Target, the bacterial sulfur carrier protein ThiS: MPTLVLNGEPHPFTPGTTVGALVASLGLDPRQVAVERNREIVPRATYDQTELVDGDRLEVVTFVGGG

Starting nanobody (VHH): QVQLQESGGGLVQAGGSLRLSCAASGGASRLGAMAWFRQAPGKAREFAAGIDFIDETIDYEDSVKGRFTISRDNAKNTMYLQMNSLKPEDTAVYYCAARDMRGGGILTDPDEVDYWGKGTQVTVSS

A model of the two together, with the target as the first chain:
């Protein structure tokens, strides 16, 4: 089973999973988060087209107060 | 630890052009937004142009629309401001500003800025 590093912790995932699906699986609203993948910001518009790859390093940050 | 370094300021005649650069280092890949602010003599520091990297939007203060173009080079974590058709009113210290990946939208409020550069002087002579 492929595995990414999510906020510093191993996180197994199903092949074909997108960034958008990951955010939803965490119970988070995609309008309330920012995602960095492999040290690059993932634009929100691309969440559903950005497939996770074994060994990806993700940081997911939840906004507080909308900034 | 994020550090912002502006360059490209100087003296130019009205109608001329300048290109400002802001190089970000020290963890800059986690910045969610960057912007240029400017401070004219005797005035408050005010938003001029900004990029939000999360929603991929750009906005400008009205007086610079059509004359200024903001852009960035993702590979170098460098933001640029191309300033064309410069006017004496554009004379100011221009500051690079950035916000961590914790807020959304264009960085227009100086109170939301996490990191400031030291500024670069732009002087437009008539």
């Amino acid at each position: 089973m492929p595995t990414l590093v999510l906020n510093g912790e191993p996180h197994p995932f199903t092949p074909g999973t997108t960034v958008g699906a990951l955010v939803a699986s965490l119970g988070l609203d995609p309008r309330q988060v920012a995602v960095e993948r492999n040290r690059e910001i993932v634009p929100r518009a691309t969440y559903d087209q950005t497939e996770l790859v074994d060994g990806d390093r993700l940081e997911v940050v939840t906004f507080v107060g909308g900034g | 630890q994020v550090q912002l370094q502006e360059s490209g300021g100087g003296l130019v005649q009205a109608g001329g052009s300048l290109r400002l650069s802001c190089a970000a280092s020290g963890g800059a890949s986690r910045l969610g937004a960057m912007a240029w602010f400017r401070q004219a003599p005797g005035k408050a520091r005010e938003f001029a142009a900004g990029i939000d990297f999360i929603d991929e939007t750009i906005d400008y203060e009205d007086s610079v629309k059509g004359r200024f173009t903001i852009s960035r080079d993702n590979a170098k974590n460098t933001m640029y401001l191309q300033m064309n058709s410069l006017k004496p009113e554009d004379t100011a210290v221009y500051y690079c500003a950035a916000r961590d990946m914790r807020g959304g939208g264009i960085l227009t409020d100086p109170d939301e800025v996490d990191y400031w550069g030291k500024g670069t002087q732009v002087t437009v002579s008539s």

The site on ThiS took in strand residues V33 to E36, E59, V61 and T62, loop residues R39 to I41, P43, F63 and V64, and helical R44 and A45. Numbering is sequential along each chain, with no antibody scheme. Nothing was measured in a lab: all structures were computed, and each effect was judged from the predicted interface.

At the start, the binder's R30 in CDR1 formed salt bridges with target E36 and E59. In CDR2, I54 rested on target A34 and F63 and made a backbone hydrogen bond with R44, D55 paired with R44's charge, and E56 lay against P43. In CDR3, M101 covered target A34, E36, I41 and V61.

The R30K candidate's affinity was estimated to be lower than that of the starting design, which was kept. Where arginine had bridged target E36 and E59, lysine gave no reliable binding pose. Both are positive, so arginine's longer reach and broader hydrogen-bonding head may have mattered.

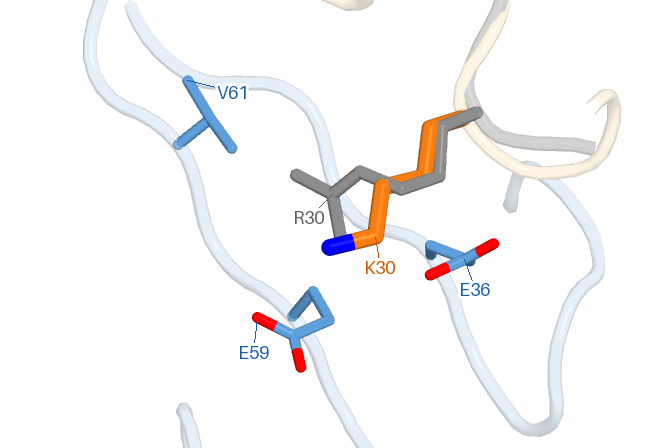
R30K with target E36, E59 and V61; close-ups show the old side chain in gray, the new one in orange and target residues in blue. These views use one predicted model apiece and draw its polar contacts as dashes; a bond that most other predictions lack is treated as absent in the text.

With G27E in CDR1, the nanobody was a better predicted binder, and this became the best design so far. Neither residue made steady contact with ThiS, but the binder's S29 gained a hydrogen bond to the backbone of target R39. Replacing a flexible glycine may have settled the loop.

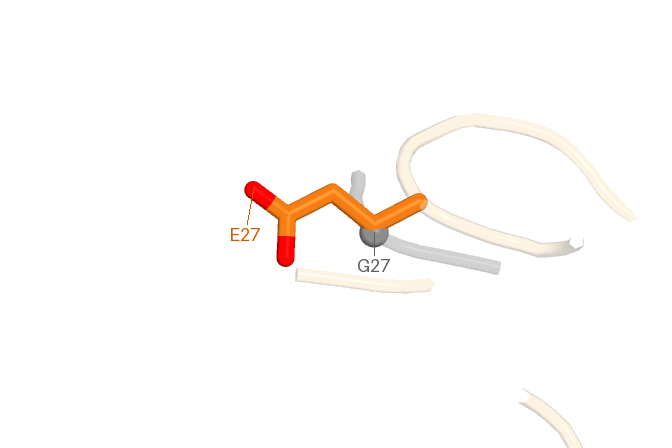
G27E, with no target residue close enough to draw.

For F53M in CDR2, the computed call was strongly unfavorable. Phenylalanine had only grazed target I41 and P43, yet the methionine candidate could not be placed with confidence. Such light contact hardly explains the loss; perhaps the ring supported the shape of the binder's loops.

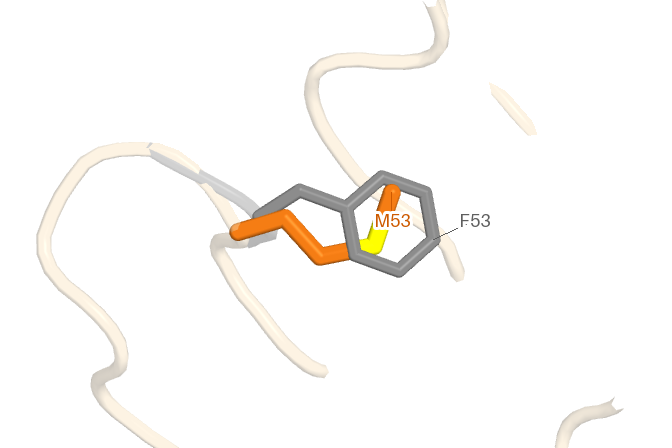
F53M, with no target residue near enough to show.

Swapped into the best design so far, D55F severely impaired predicted binding. The CDR2 aspartate's salt bridge with target R44 gave way to a ring lying against R44 and F63. That packing apparently could not replace the charge pairing.

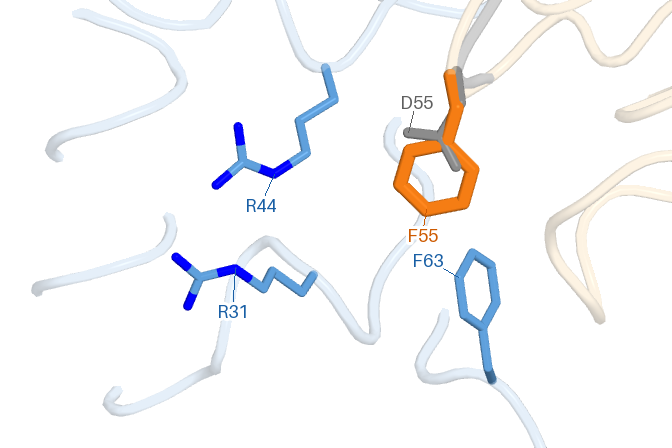
D55F with target R31, R44 and F63.

The S29G candidate's affinity was estimated to be higher than that of the best design so far, and the mutation was carried forward. Serine had hydrogen-bonded to the backbone of target R39, whereas glycine bonded backbone to backbone with target I41. Losing the side chain probably let CDR1 fit more closely against this loop.

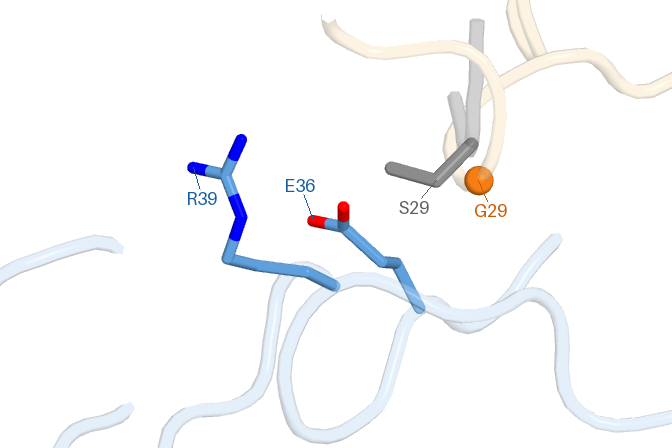
S29G with target E36 and R39.

E56M made a far worse binder in the model. Both glutamate and methionine lay against target P43, so the contacts did not explain the drop. The negative charge may have been useful near target R44, even without a direct salt bridge.

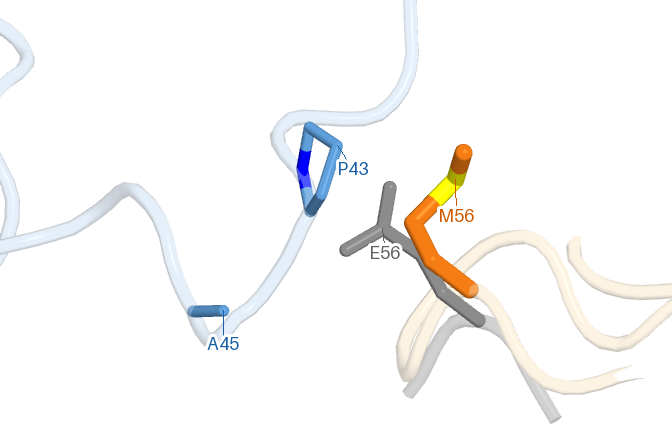
E56M with target P43 and A45.

L31K and E56K were evaluated together, and the predicted effect was strongly unfavorable. The CDR1 leucine had brushed target I41 and the glutamate had rested on P43; with both lysines, no convincing pose emerged. Positive charge may be unwelcome near target R44, but either mutation could have been responsible.

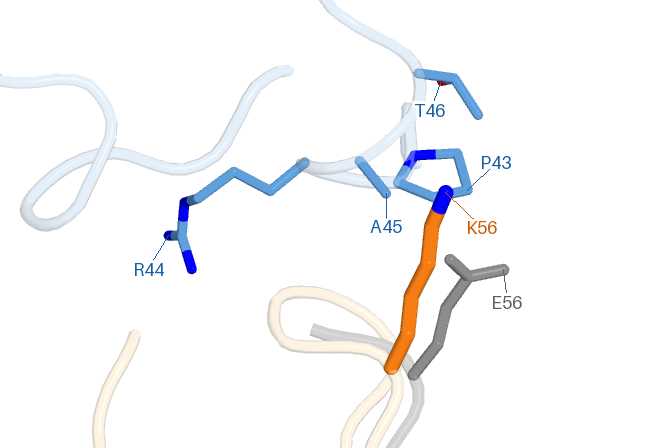
E56K, laid onto the earlier design's pose, with target P43, R44, A45 and T46.

Introducing D55P sharply weakened modelled binding. The salt bridge with target R44 was gone, and the pose became uncertain. Besides removing the charge, proline restricts the backbone, which could have disturbed the neighboring I54's hydrogen bond to R44.

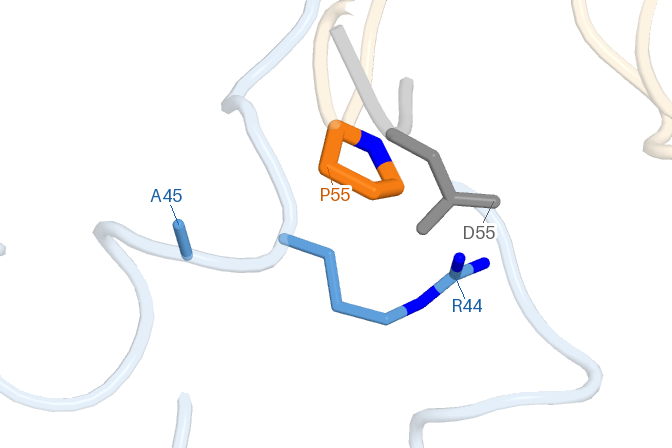
D55P, laid onto the earlier design's pose, with target R44 and A45.

With G29E, estimated affinity fell far below that of the best design so far. Glycine had made the backbone bond to target I41, while glutamate left no dependable pose. A long acidic side chain probably fitted poorly so close to the target's backbone and its acidic E36 and E40.

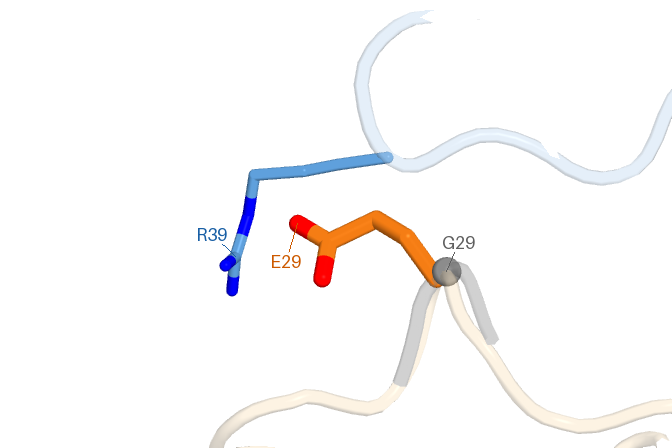
G29E with target R39.

The candidate combining G103Y and E112D, both in CDR3, was a better predicted binder and became the best design so far. Glycine had only skimmed target F63, whereas tyrosine packed against V64. Position 112 had no steady target contact before or after.

Elsewhere, the binder's R102 gained packing and a backbone hydrogen bond with target V64, and F53 settled onto target I41, while R30 lost its salt bridge with E36. Better coverage of the hydrophobic stretch near the target's C-terminus is a plausible explanation, though neither mutation was tested alone.

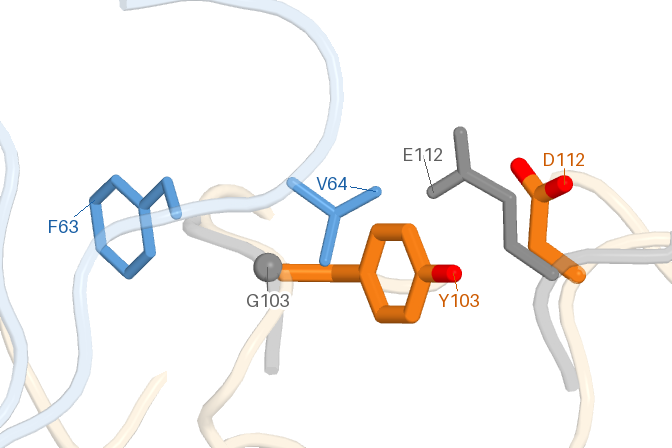
G103Y and E112D with target F63 and V64.

The computed verdict on I54L was strongly unfavorable. Leucine kept the contacts with target A34 and F63 and the backbone bond to R44, and also reached I41; the binder's R30 even regained target E36. However, F53 lost its packing on target I41, and R102 its packing on V64. Moving the side chain's branch point seems to have shifted the fit across the interface.

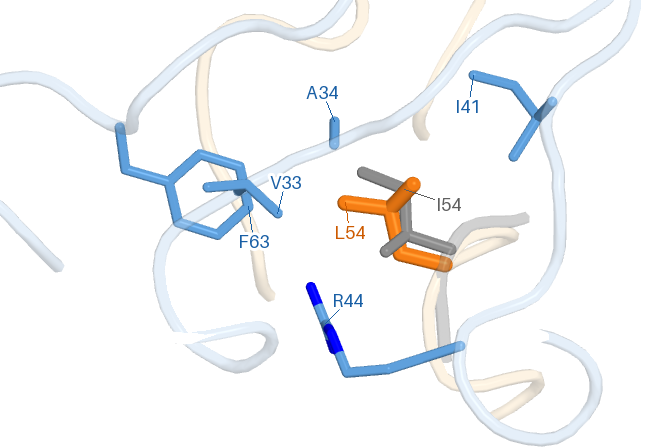
I54L with target V33, A34, I41, R44 and F63.

Adding G104P and L107P to CDR3 left predicted binding about the same, and the pair was not kept. P104 packed against target F63 and G67, where glycine had merely brushed F63, and position 107 remained without steady contact. Meanwhile, D55 lost its salt bridge with target R44 and M101 lost its contact with E59, so gains and losses may have cancelled.

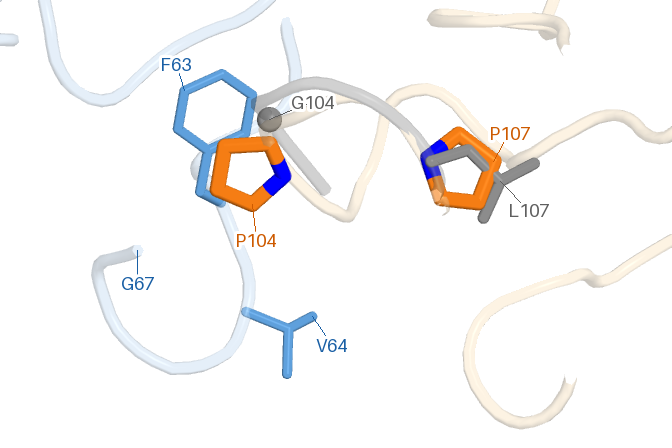
G104P and L107P with target F63, V64 and G67.

For G29S together with D55E, estimated affinity was lower than that of the best design so far. By then, G29 only lightly touched target E36 and R39 to I41; serine hydrogen-bonded to E36 and packed on R39. E55 kept the salt bridge with target R44 and added packing there, but M101 lost target E59. The decline agreed with the earlier preference for glycine at 29, although the longer acid at 55 could also have contributed.

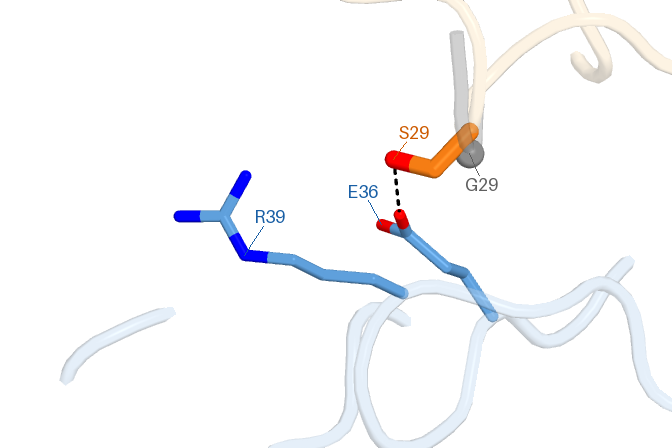
G29S with target E36 and R39.

The L31Y candidate was predicted to be a far worse binder. Tyrosine, like leucine, scarcely met target I41, and the binder's M101 lost contact with target E59. The larger ring may have disturbed packing within the nanobody while offering ThiS nothing new.

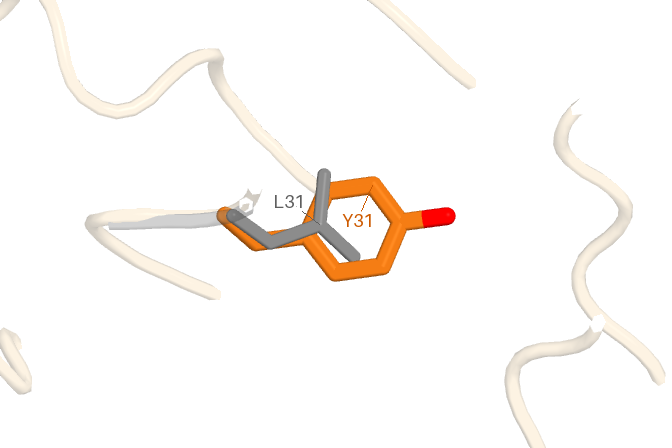
L31Y, with no target residue close enough to draw.

D55F was evaluated again, now in the design carrying G29, Y103 and D112, and the computed call was strongly unfavorable. Without the salt bridge to target R44, there was no trustworthy pose this time. The added CDR3 contacts apparently had not made the acid dispensable.

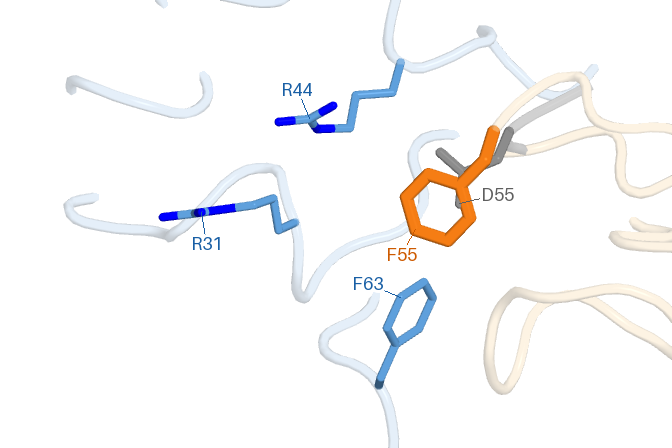
D55F in the later design, with target R31, R44 and F63.

Swapping in Y103I greatly impaired modelled binding. Tyrosine had rested on target V64, but isoleucine went to Q32, V33 and F63. The binder's G29 regained its backbone bond with target I41, and R30 its salt bridge and packing with E36. Against that, F53 came off target I41, and I54 came off A34 and F63. The pose seems to have shifted toward CDR1 at the expense of more valuable CDR2 packing.

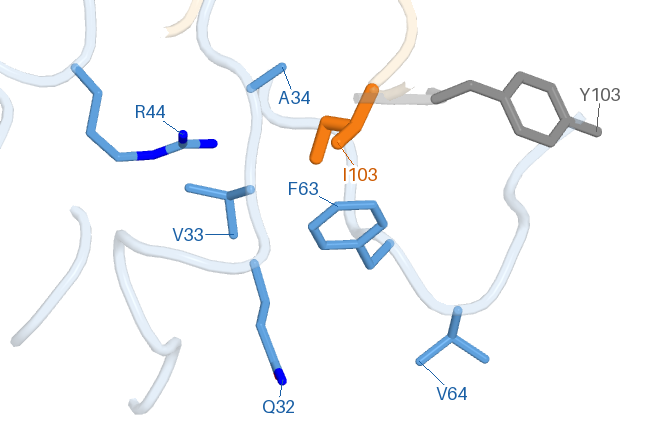
Y103I with target Q32, V33, A34, R44, F63 and V64.

The L31F candidate's affinity was estimated to be far lower than that of the best design so far. As with tyrosine, contact with target I41 stayed marginal and M101 lost target E59. Since both rings fared badly, their bulk or shape was a likelier problem than tyrosine's hydroxyl.

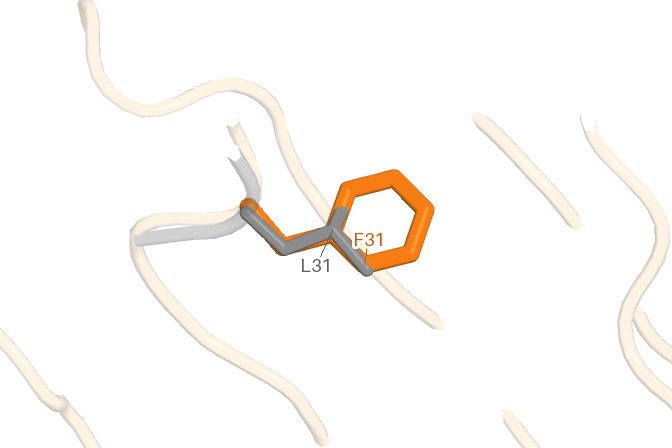
L31F, with no target residue near enough to show.

R102T with Y103F gave a worse predicted binder. Threonine preserved the backbone bond to target V64 but packed on V61 instead of V64, while phenylalanine rested on V64 as tyrosine had. The cost could have come from the loss of arginine's long side chain, tyrosine's hydroxyl, or both.

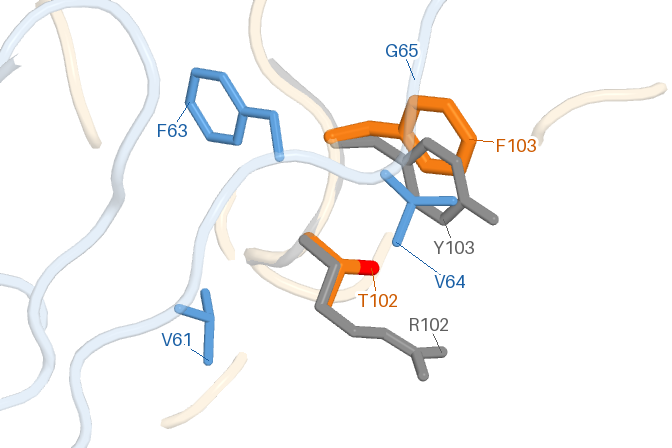
R102T and Y103F with target V61, F63, V64 and G65.

The best design overall carried G27E, S29G, G103Y and E112D. It had a confidently modelled interface and was predicted to bind far better than the start.

Final sequence: QVQLQESGGGLVQAGGSLRLSCAASGEAGRLGAMAWFRQAPGKAREFAAGIDFIDETIDYEDSVKGRFTISRDNAKNTMYLQMNSLKPEDTAVYYCAARDMRYGGILTDPDDVDYWGKGTQVTVSS

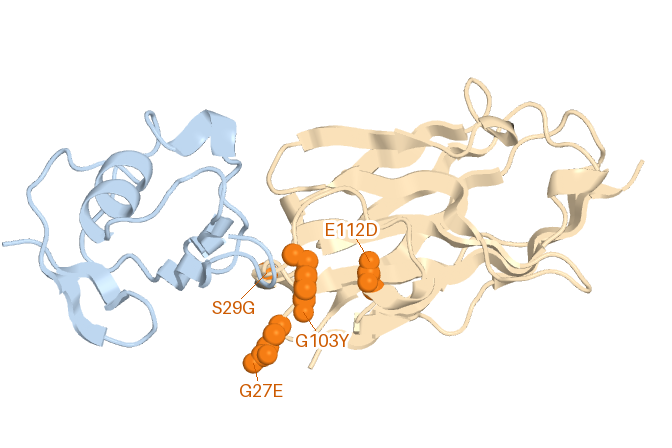
The final complex, with the target in pale blue, the binder in pale orange and side chains that differ from the start as orange spheres.

For this site, the predictions favor a closely fitted hydrophobic center. The binder's I54 sat on target A34 and F63, F53 sat on I41, and M101 spanned A34 to E36, I41, E59 and V61. Shape appeared to count, since even leucine at 54 or methionine at 53 was costly. In CDR3, they favor R102 and Y103 against target V64, with a backbone hydrogen bond from 102; isoleucine was a poor substitute for the ring at 103.

Around that center, they favor an acid at 55 for target R44, with aspartate best supported, and glutamate at 56 beside P43. The binder's framework N74 also hydrogen-bonded to target E40. In CDR1, the preferences were glutamate at 27, glycine at 29 and leucine at 31, probably largely for loop shape. Arginine beat lysine at 30 early on, although it was no longer a main contact in the final design.

The predictions argue against removing the acids at 55 and 56, putting a large acidic side chain at 29 or an aromatic ring at 31, and accepting new contacts that pull F53 and I54 away from the target's hydrophobic center.